The target was a histidine phosphotransferase from Chlorobiales.

Target sequence: MRIAQDMKKITVHVDAELQDIVPLFLENRRADVAKLTHAVQNGMLTEVYSIAHNLAGTGAGYGFEEISLIGRAMCDALKMNYLDALPPLISRLQTYLDAVEVVYRPSE

Starting nanobody, numbered sequentially along the chain: QVQLQESGGGLVQAGGSLRLSCAASGTISGIALMGWYRQAPGKEREFVATITSSGAAIYADSVKGRFTISRDNAKNTVYLQMNSLKPEDTAVYYCAVPDRRDVNTFYWGQGTQVTVSS

Predicted complex (target, then binder):
Amino acid sequence: MRIAQDMKKITVHVDAELQDIVPLFLENRRADVAKLTHAVQNGMLTEVYSIAHNLAGTGAGYGFEEISLIGRAMCDALKMNYLDALPPLISRLQTYLDAVEVVYRPSE
Amino acid sequence: QVQLQESGGGLVQAGGSLRLSCAASGTISGIALMGWYRQAPGKEREFVATITSSGAAIYADSVKGRFTISRDNAKNTVYLQMNSLKPEDTAVYYCAVPDRRDVNTFYWGQGTQVTVSS
């Protein structure tokens, strides 16, 4: 078993004005882990790229820079035909989403 | 639907400053988040900064301390003050606003070119 990092938390502070958006955003990213896993296993590289491109383009804007970094790394891997990098990147995304805890800061 | 119009791009010498503006229009009743992304030749579009209507800002590490994002809520306009510009800042800069009905999608402007010469 790999080292136990189950208790490590990644706190992300988000403006309270985004509290109606961010939970839906993160729920969709959790669904993306399953979609990416399926797409990689079945060689559906166009779908992998589409999801990765969306991760790269949206994560950081909501305060989740790690999501955008992972998405960019997947896009780069696809461009270089380095498909062996994809499963570890999907795992990195899963780990991040399991560890992230959002703390909403009051508006005003 | 949201329409985004960037302006303020141009050619500037390294060390110089430039201020970008982006006006949002259309059927909007308050925009919680506005931001800037950029795309350099041969690279993926990357995050630069976002700001909420309350003024909470997030910056990419590469621009922290040099760029300042601000907004005018009454005009639905976001600004990017870019100081101490470097050739590495050369890119097309895009204004971005999340789609309230589909959080997976941003509205994007057409972009404005910023070129920093050494």

All structures and binding changes described here were predicted by computation, and none was measured.

## Step 1

The binder received two replacements, Ser54 to Lys in CDR2 and Asn104 to Leu in CDR3. Ser54 had hydrogen-bonded to target Asp15 and rested against Ser107, while Asn104 had hydrogen-bonded to target Asn28 and Arg29. The pair amounted to a predicted loss for binding and was dropped. The variant could not be placed reliably on the target. Leucine's lack of side-chain hydrogen bonds may have contributed, although the two effects were not separated.

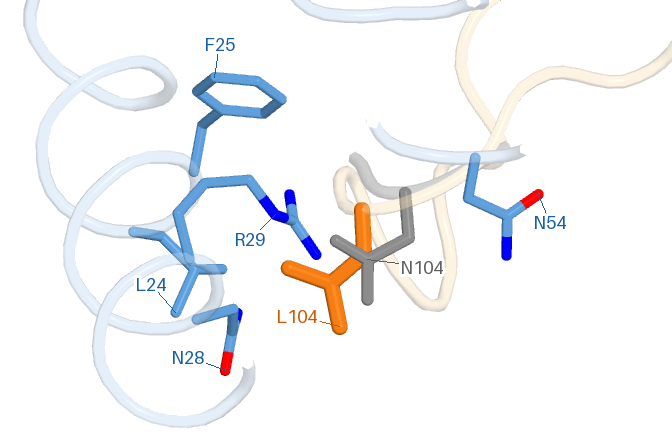
Binder Asn104 to Leu near target Asn28 and Arg29, with the old side chain gray, the new one orange and target residues blue. The close-ups each come from a single predicted structure, whose polar contacts are dashed; the discussion ignores those that don't recur across predictions.

## Step 2

This step changed binder Leu33 to Ile in CDR1, Thr52 to Tyr in CDR2 and Pro98 to Trp in CDR3. Leu33 had touched target Leu18 and Tyr62, Thr52 had contacted target Asp15 and Leu18, and Pro98 had met target Tyr62. Checked in silico, the combination looked like a downgrade and was discarded. No dependable binding arrangement emerged, possibly because one or both of the new aromatic side chains lacked room.

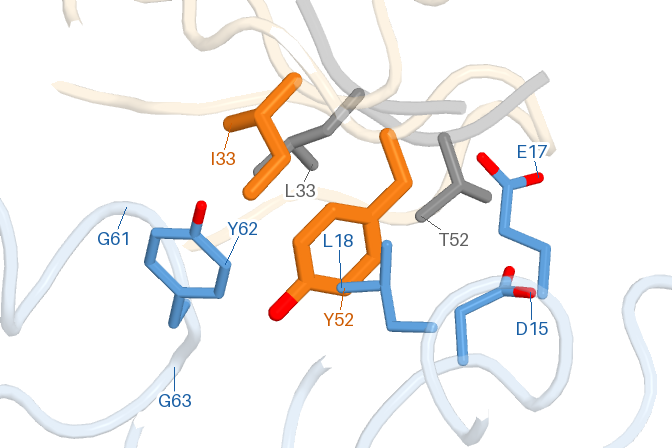
Binder Thr52 to Tyr and Leu33 to Ile, with target Asp15, Leu18 and Tyr62.

## Step 3

The binder replacements were Ser54 to Met, Asn104 to Gln and Phe106 to Met. Ser54 had hydrogen-bonded to target Asp15, and Asn104 to target Asn28 and Arg29; Phe106, in CDR3, had lain against target Thr58 and Tyr62. In the prediction, the mutant looked like a setback and was not kept. Its position on the target was uncertain. Longer, more flexible side chains may have fitted these sites less well.

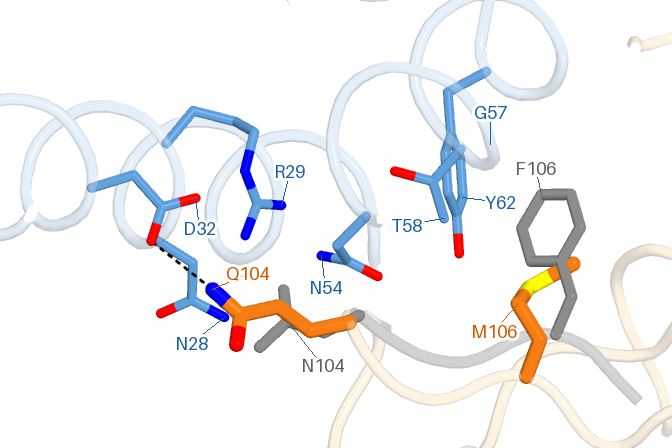
Binder Asn104 to Gln and Phe106 to Met, with target Asn28, Arg29, Thr58 and Tyr62.

## Step 4

Binder Leu33 to Ser was paired with Asn104 to Lys. The leucine had packed against target Leu18 and Tyr62, and the asparagine had bonded to target Asn28 and Arg29. With both swapped in, the nanobody ended up a much weaker predicted binder, and the working design stayed unchanged. No reliable complex was obtained. Lost hydrophobic packing and a positive charge beside target Arg29 were both plausible causes.

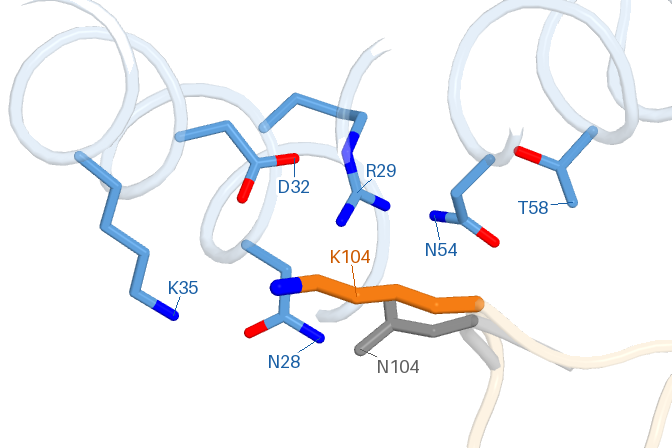
Binder Asn104 to Lys, laid onto the earlier design's pose, with target Asn28, Arg29 and Asp32.

## Step 5

Binder Phe106 to Tyr added a hydroxyl to the ring that had contacted target Thr58 and Tyr62. Assessed against the target, the variant showed essentially no change in predicted affinity, so phenylalanine stayed. The tyrosine packed against target Thr58 but not Tyr62, while the backbone of binder Ser54 gained a hydrogen bond to target Glu17. These small shifts may have offset each other.

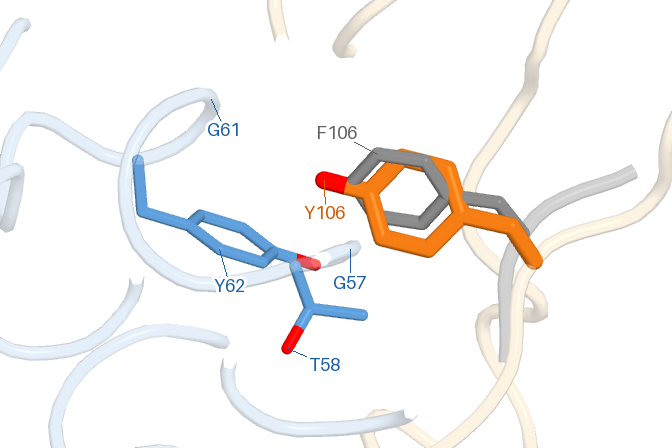
Binder Phe106 to Tyr, with target Gly57, Thr58, Gly61 and Tyr62.

## Step 6

Binder Ser53 to Asp, in CDR2, was combined with Phe106 to Met. The serine had hydrogen-bonded to target Glu17, and the phenylalanine had covered target Thr58 and Tyr62. Grafting these replacements onto the working design greatly loosened its predicted grip, and neither was retained. The binding mode was unresolved. Aspartate may have been repelled by target Glu17, and methionine lacked the flat packing face of the ring.

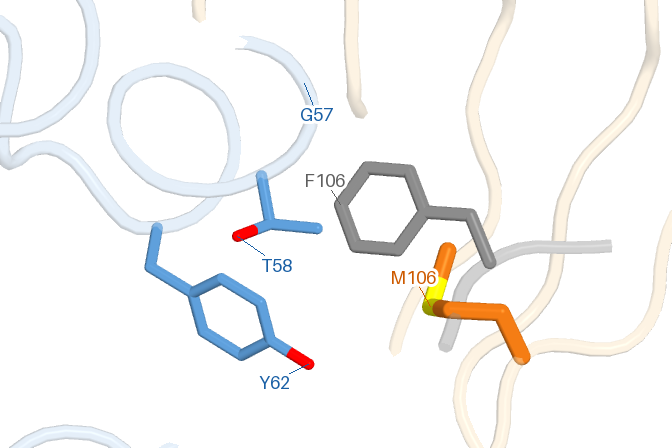
Binder Phe106 to Met, with target Gly57, Thr58 and Tyr62.

## Step 7

Binder Asn104 to Asp altered the CDR3 amide that had hydrogen-bonded to target Asn28 and Arg29. The replacement amounted to a predicted gain for binding and entered the working design. Aspartate kept the hydrogen bond to target Asn28 and formed a salt bridge with Arg29, probably benefiting from a complementary charge on a side chain of nearly unchanged shape. Elsewhere, binder Arg100 gained a salt bridge to target Asp20, while binder Tyr37 and Phe106 lost packing against target Gly57 and Tyr62, respectively.

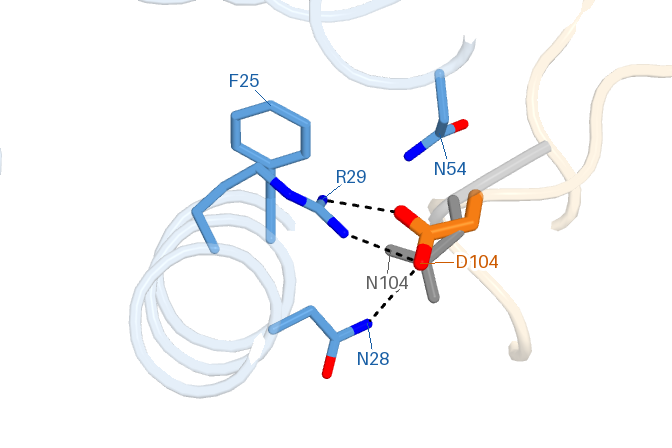
Binder Asn104 to Asp, with target Phe25, Asn28, Arg29 and Asn54.

## Step 8

Binder Thr50 to His changed a CDR2 residue that had sat against target Gly61 and hydrogen-bonded to its backbone. Checked in silico, it looked like a downgrade, and threonine was retained. Histidine preserved both interactions, and the backbones of binder Ser53 and Ser54 gained hydrogen bonds to target Glu17. The contacts therefore did not explain the result.

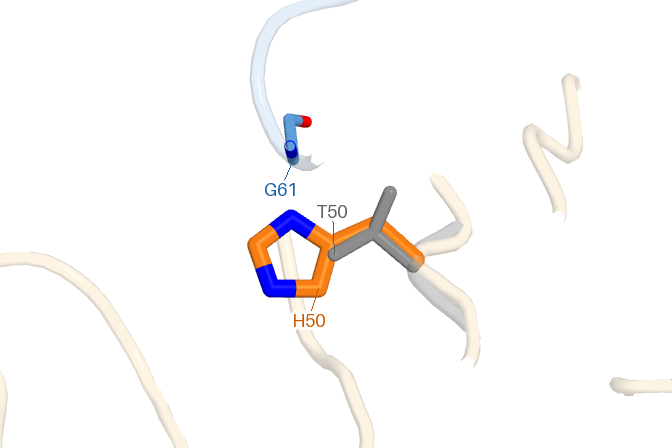
Binder Thr50 to His, with target Gly61.

## Step 9

Two neighbors in the binder were changed, Thr52 to Gly and Ser53 to Asn. Thr52 had hydrogen-bonded to target Asp15 and packed against it and Leu18; Ser53 had bonded to target Glu17. The modelled mutant looked like a move backward and was set aside. Asparagine kept the bond to target Glu17, but glycine only grazed target Asp15, which also lost its contact with binder Ala56. Reduced packing seemed the likeliest cause, even though binder Phe106 regained contact with target Tyr62.

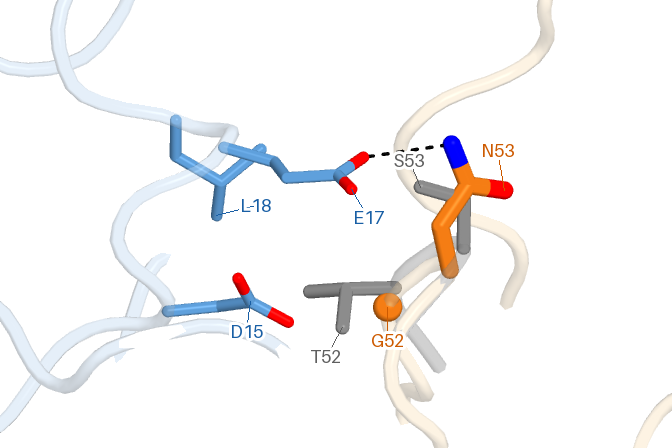
Binder Thr52 to Gly and Ser53 to Asn, with target Asp15, Glu17 and Leu18.

## Step 10

The binder received Leu33 to Asp, Ser54 to Asn and, in CDR3, Arg100 to Tyr. The old residues had respectively packed against target Leu18 and Tyr62, hydrogen-bonded to target Asp15 and formed a salt bridge with target Asp20. With these swaps, the nanobody ended up a far weaker predicted binder, and all were dropped. It had no well-defined placement. A carboxylate against a hydrophobic patch and the removal of an ion pair could each have been costly.

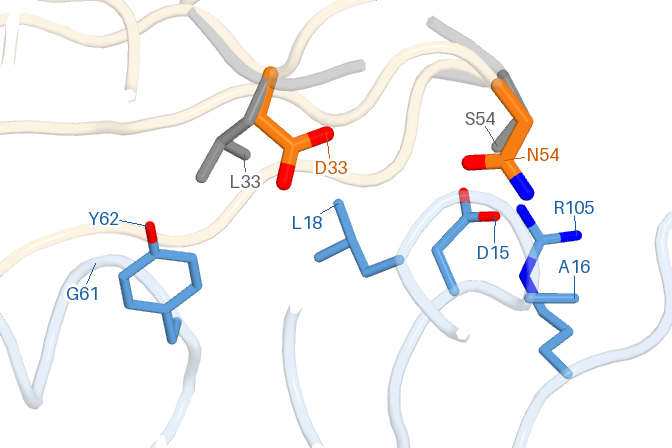
Binder Leu33 to Asp and Ser54 to Asn, laid onto the earlier design's pose, with target Asp15, Leu18 and Tyr62.

## Step 11

Binder Ser54 to Arg replaced a hydrogen-bond partner of target Asp15. Assessed against the target, the variant had about the same computed affinity and was not adopted. Arginine formed a salt bridge with target Asp15, touched Glu17 and Ser107, and bonded to Glu17 through its backbone. However, binder Arg100 lost its salt bridge to target Asp20, so one ion pair may simply have been traded for another.

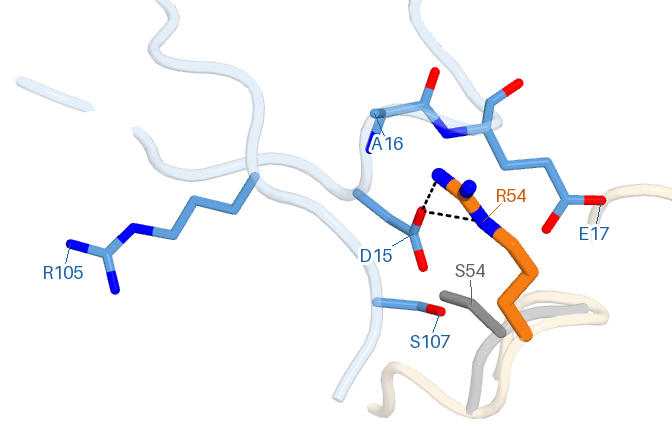
Binder Ser54 to Arg, with target Asp15, Glu17 and Ser107.

## Step 12

Binder Leu33 to Trp was combined with Pro98 to Leu. Both old residues had touched target Tyr62, and Leu33 had also reached target Leu18. Grafting the pair onto the working design improved its predicted grip, and both were carried forward. Trp33 packed against target Leu18 and Gly61, and Leu98 against target Tyr62. Binder Tyr37 regained packing on target Gly57, and the backbones of binder Ser53 and Ser54 bonded to target Glu17. The hydrophobic patch may have been better filled, but neither replacement could be credited alone.

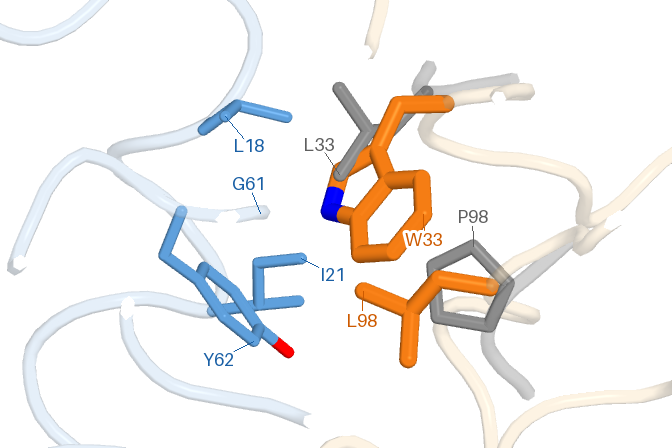
Binder Leu33 to Trp and Pro98 to Leu, with target Leu18, Gly61 and Tyr62.

## Step 13

Binder Ala32 to Trp enlarged a CDR1 residue that had only brushed target Glu17, Leu18 and Ile21. It amounted to a large predicted loss for binding, so alanine stayed. Tryptophan packed against all three, but binder Arg100 lost its salt bridge to target Asp20 and its hydrogen bond to the Glu17 backbone. Binder Phe47 also lost contact with target Gly61. The bulky ring probably displaced interactions more valuable than those it added.

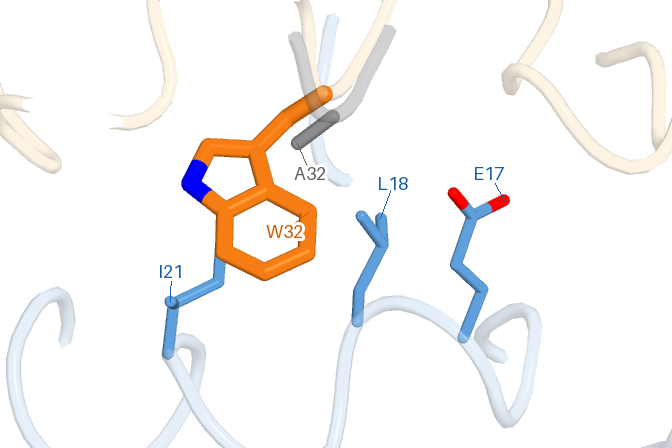
Binder Ala32 to Trp, with target Glu17, Leu18 and Ile21.

## Step 14

Binder Ala32 to Pro was paired with Ser53 to Ala. Ala32 had lightly touched target Glu17, Leu18 and Ile21, and Ser53 had bonded to target Glu17 through both side chain and backbone. The mutant looked like a setback in the prediction and was discarded. Pro32 packed against target Ile21 and Ala53 against target Glu17, but the serine's hydrogen bonds disappeared. Binder Ser54 and Arg100 each lost a hydrogen bond to target Glu17 too, suggesting that the polar network around it had been weakened.

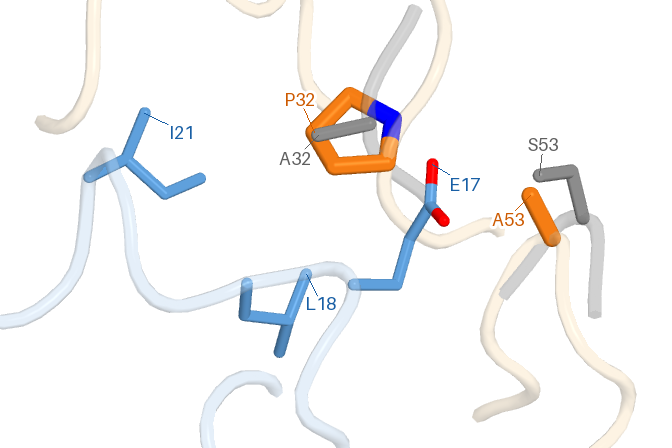
Binder Ala32 to Pro and Ser53 to Ala, with target Glu17, Leu18 and Ile21.

## Step 15

Binder Ser54 to Arg was tried in the updated working design, where the serine had hydrogen-bonded to target Asp15 and Glu17 and touched Ser107. With arginine swapped in, the nanobody was predicted to bind much as before, and serine was retained. Arginine formed salt bridges with both target acids and a hydrogen bond to target Ser107. The cost of desolvating and ordering a long, charged side chain may have cancelled their benefit.

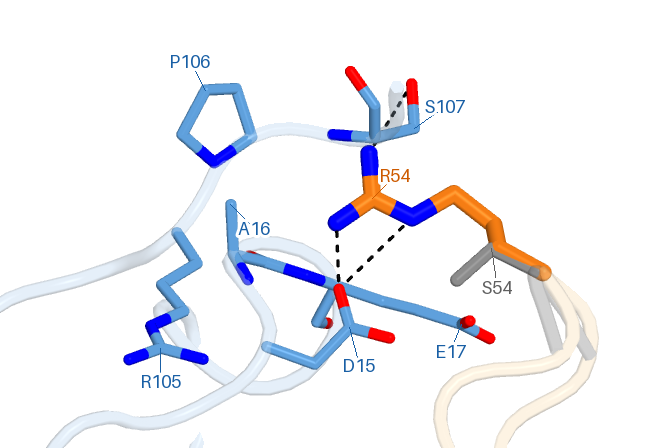
Binder Ser54 to Arg, with target Asp15, Ala16, Glu17 and Ser107.

## Step 16

The binder replacements were Trp33 to Ile, Thr52 to Val and Thr105 to Gln. Trp33 had touched target Leu18 and Gly61. Thr52 had packed against target Asp15 and Leu18, hydrogen-bonding to the former, while Thr105 in CDR3 had made no consistent contact. Assessed against the target, the variant showed a gain in predicted affinity and became the working design.

Ile33 packed against target Leu18 and Tyr62. Val52 gave up the hydrogen bond but contacted target Asp15, Glu17 and Leu18, and Gln105 just reached target Asn54 and Thr58. Binder Phe106 shifted its packing from target Gly57 to Gly61. A better nonpolar fit around target Leu18 was plausible, although no replacement was isolated.

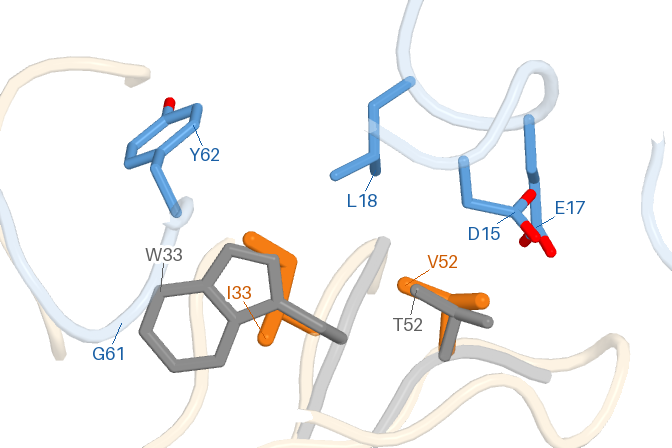
Binder Thr52 to Val and Trp33 to Ile, with target Asp15, Glu17, Leu18 and Tyr62.

## Step 17

The binder received Ser53 to Lys, Leu98 to Tyr and, in CDR3, Val103 to Phe. Ser53 had bonded to target Glu17, Leu98 had touched target Tyr62, and Val103 had nestled against target Ile21, Leu24 and Phe25. Grafting these onto the working design sharply loosened its predicted grip, and they were rejected. Lys53 bonded to target Glu17 only through its backbone, and Tyr98 still met target Tyr62. Phe103 kept its backbone bond to target Tyr62 but packed only against Leu24, suggesting that the ring fitted poorly where valine had sat.

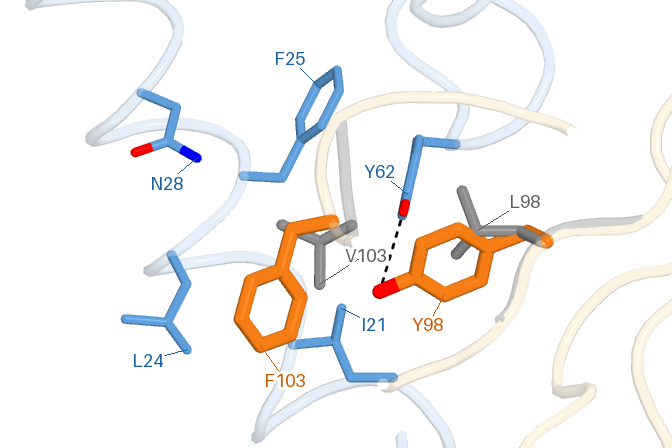
Binder Val103 to Phe and Leu98 to Tyr, with target Ile21, Leu24, Phe25 and Tyr62.

## Resulting design and target preferences

The best design came from step 16 and was predicted to bind far better than the starting nanobody. Its net replacements were Leu33 to Ile, Thr52 to Val, Pro98 to Leu, Asn104 to Asp and Thr105 to Gln.

Final sequence: QVQLQESGGGLVQAGGSLRLSCAASGTISGIAIMGWYRQAPGKEREFVATIVSSGAAIYADSVKGRFTISRDNAKNTVYLQMNSLKPEDTAVYYCAVLDRRDVDQFYWGQGTQVTVSS

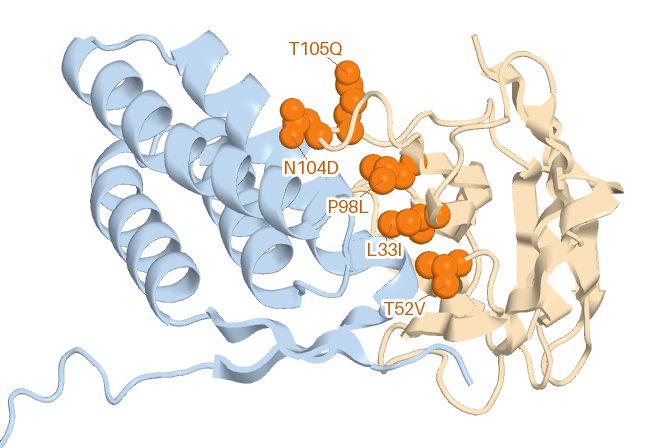
The final complex, with the target pale blue, the binder pale orange and side chains that differ from the start as orange spheres.

The predictions favored nonpolar side chains over the target patch formed by Leu18, Ile21, Leu24, Phe25 and Tyr62. Binder Ile33, Val52, Leu98 and Val103 supplied them, and position 33 also accommodated tryptophan. Binder Phe47 and Phe106 covered the target helix around Thr58, Ala60 and Gly61, while binder Tyr37 and Thr50 hydrogen-bonded to its backbone.

Around this core, the predictions favored complementary polar groups. The clearest case was binder Asp104 facing target Arg29. Binder Arg100 paired with target Asp20, binder Glu44 with target Lys79, and binder Ser53 and Ser54 with target Glu17. Arginine at binder position 54 and tyrosine at 106 brought no predicted advantage.

Among single binder replacements, the predictions disfavored tryptophan at 32 and histidine at 50. Combined replacements argued less directly against polar residues at 33, glycine or tyrosine at 52, loss of serine at 53, aromatics at 98 or 103, leucine, glutamine or lysine at 104, and methionine at 106. Overall, they favored side chains that matched the local shape and charge over those that merely added contacts.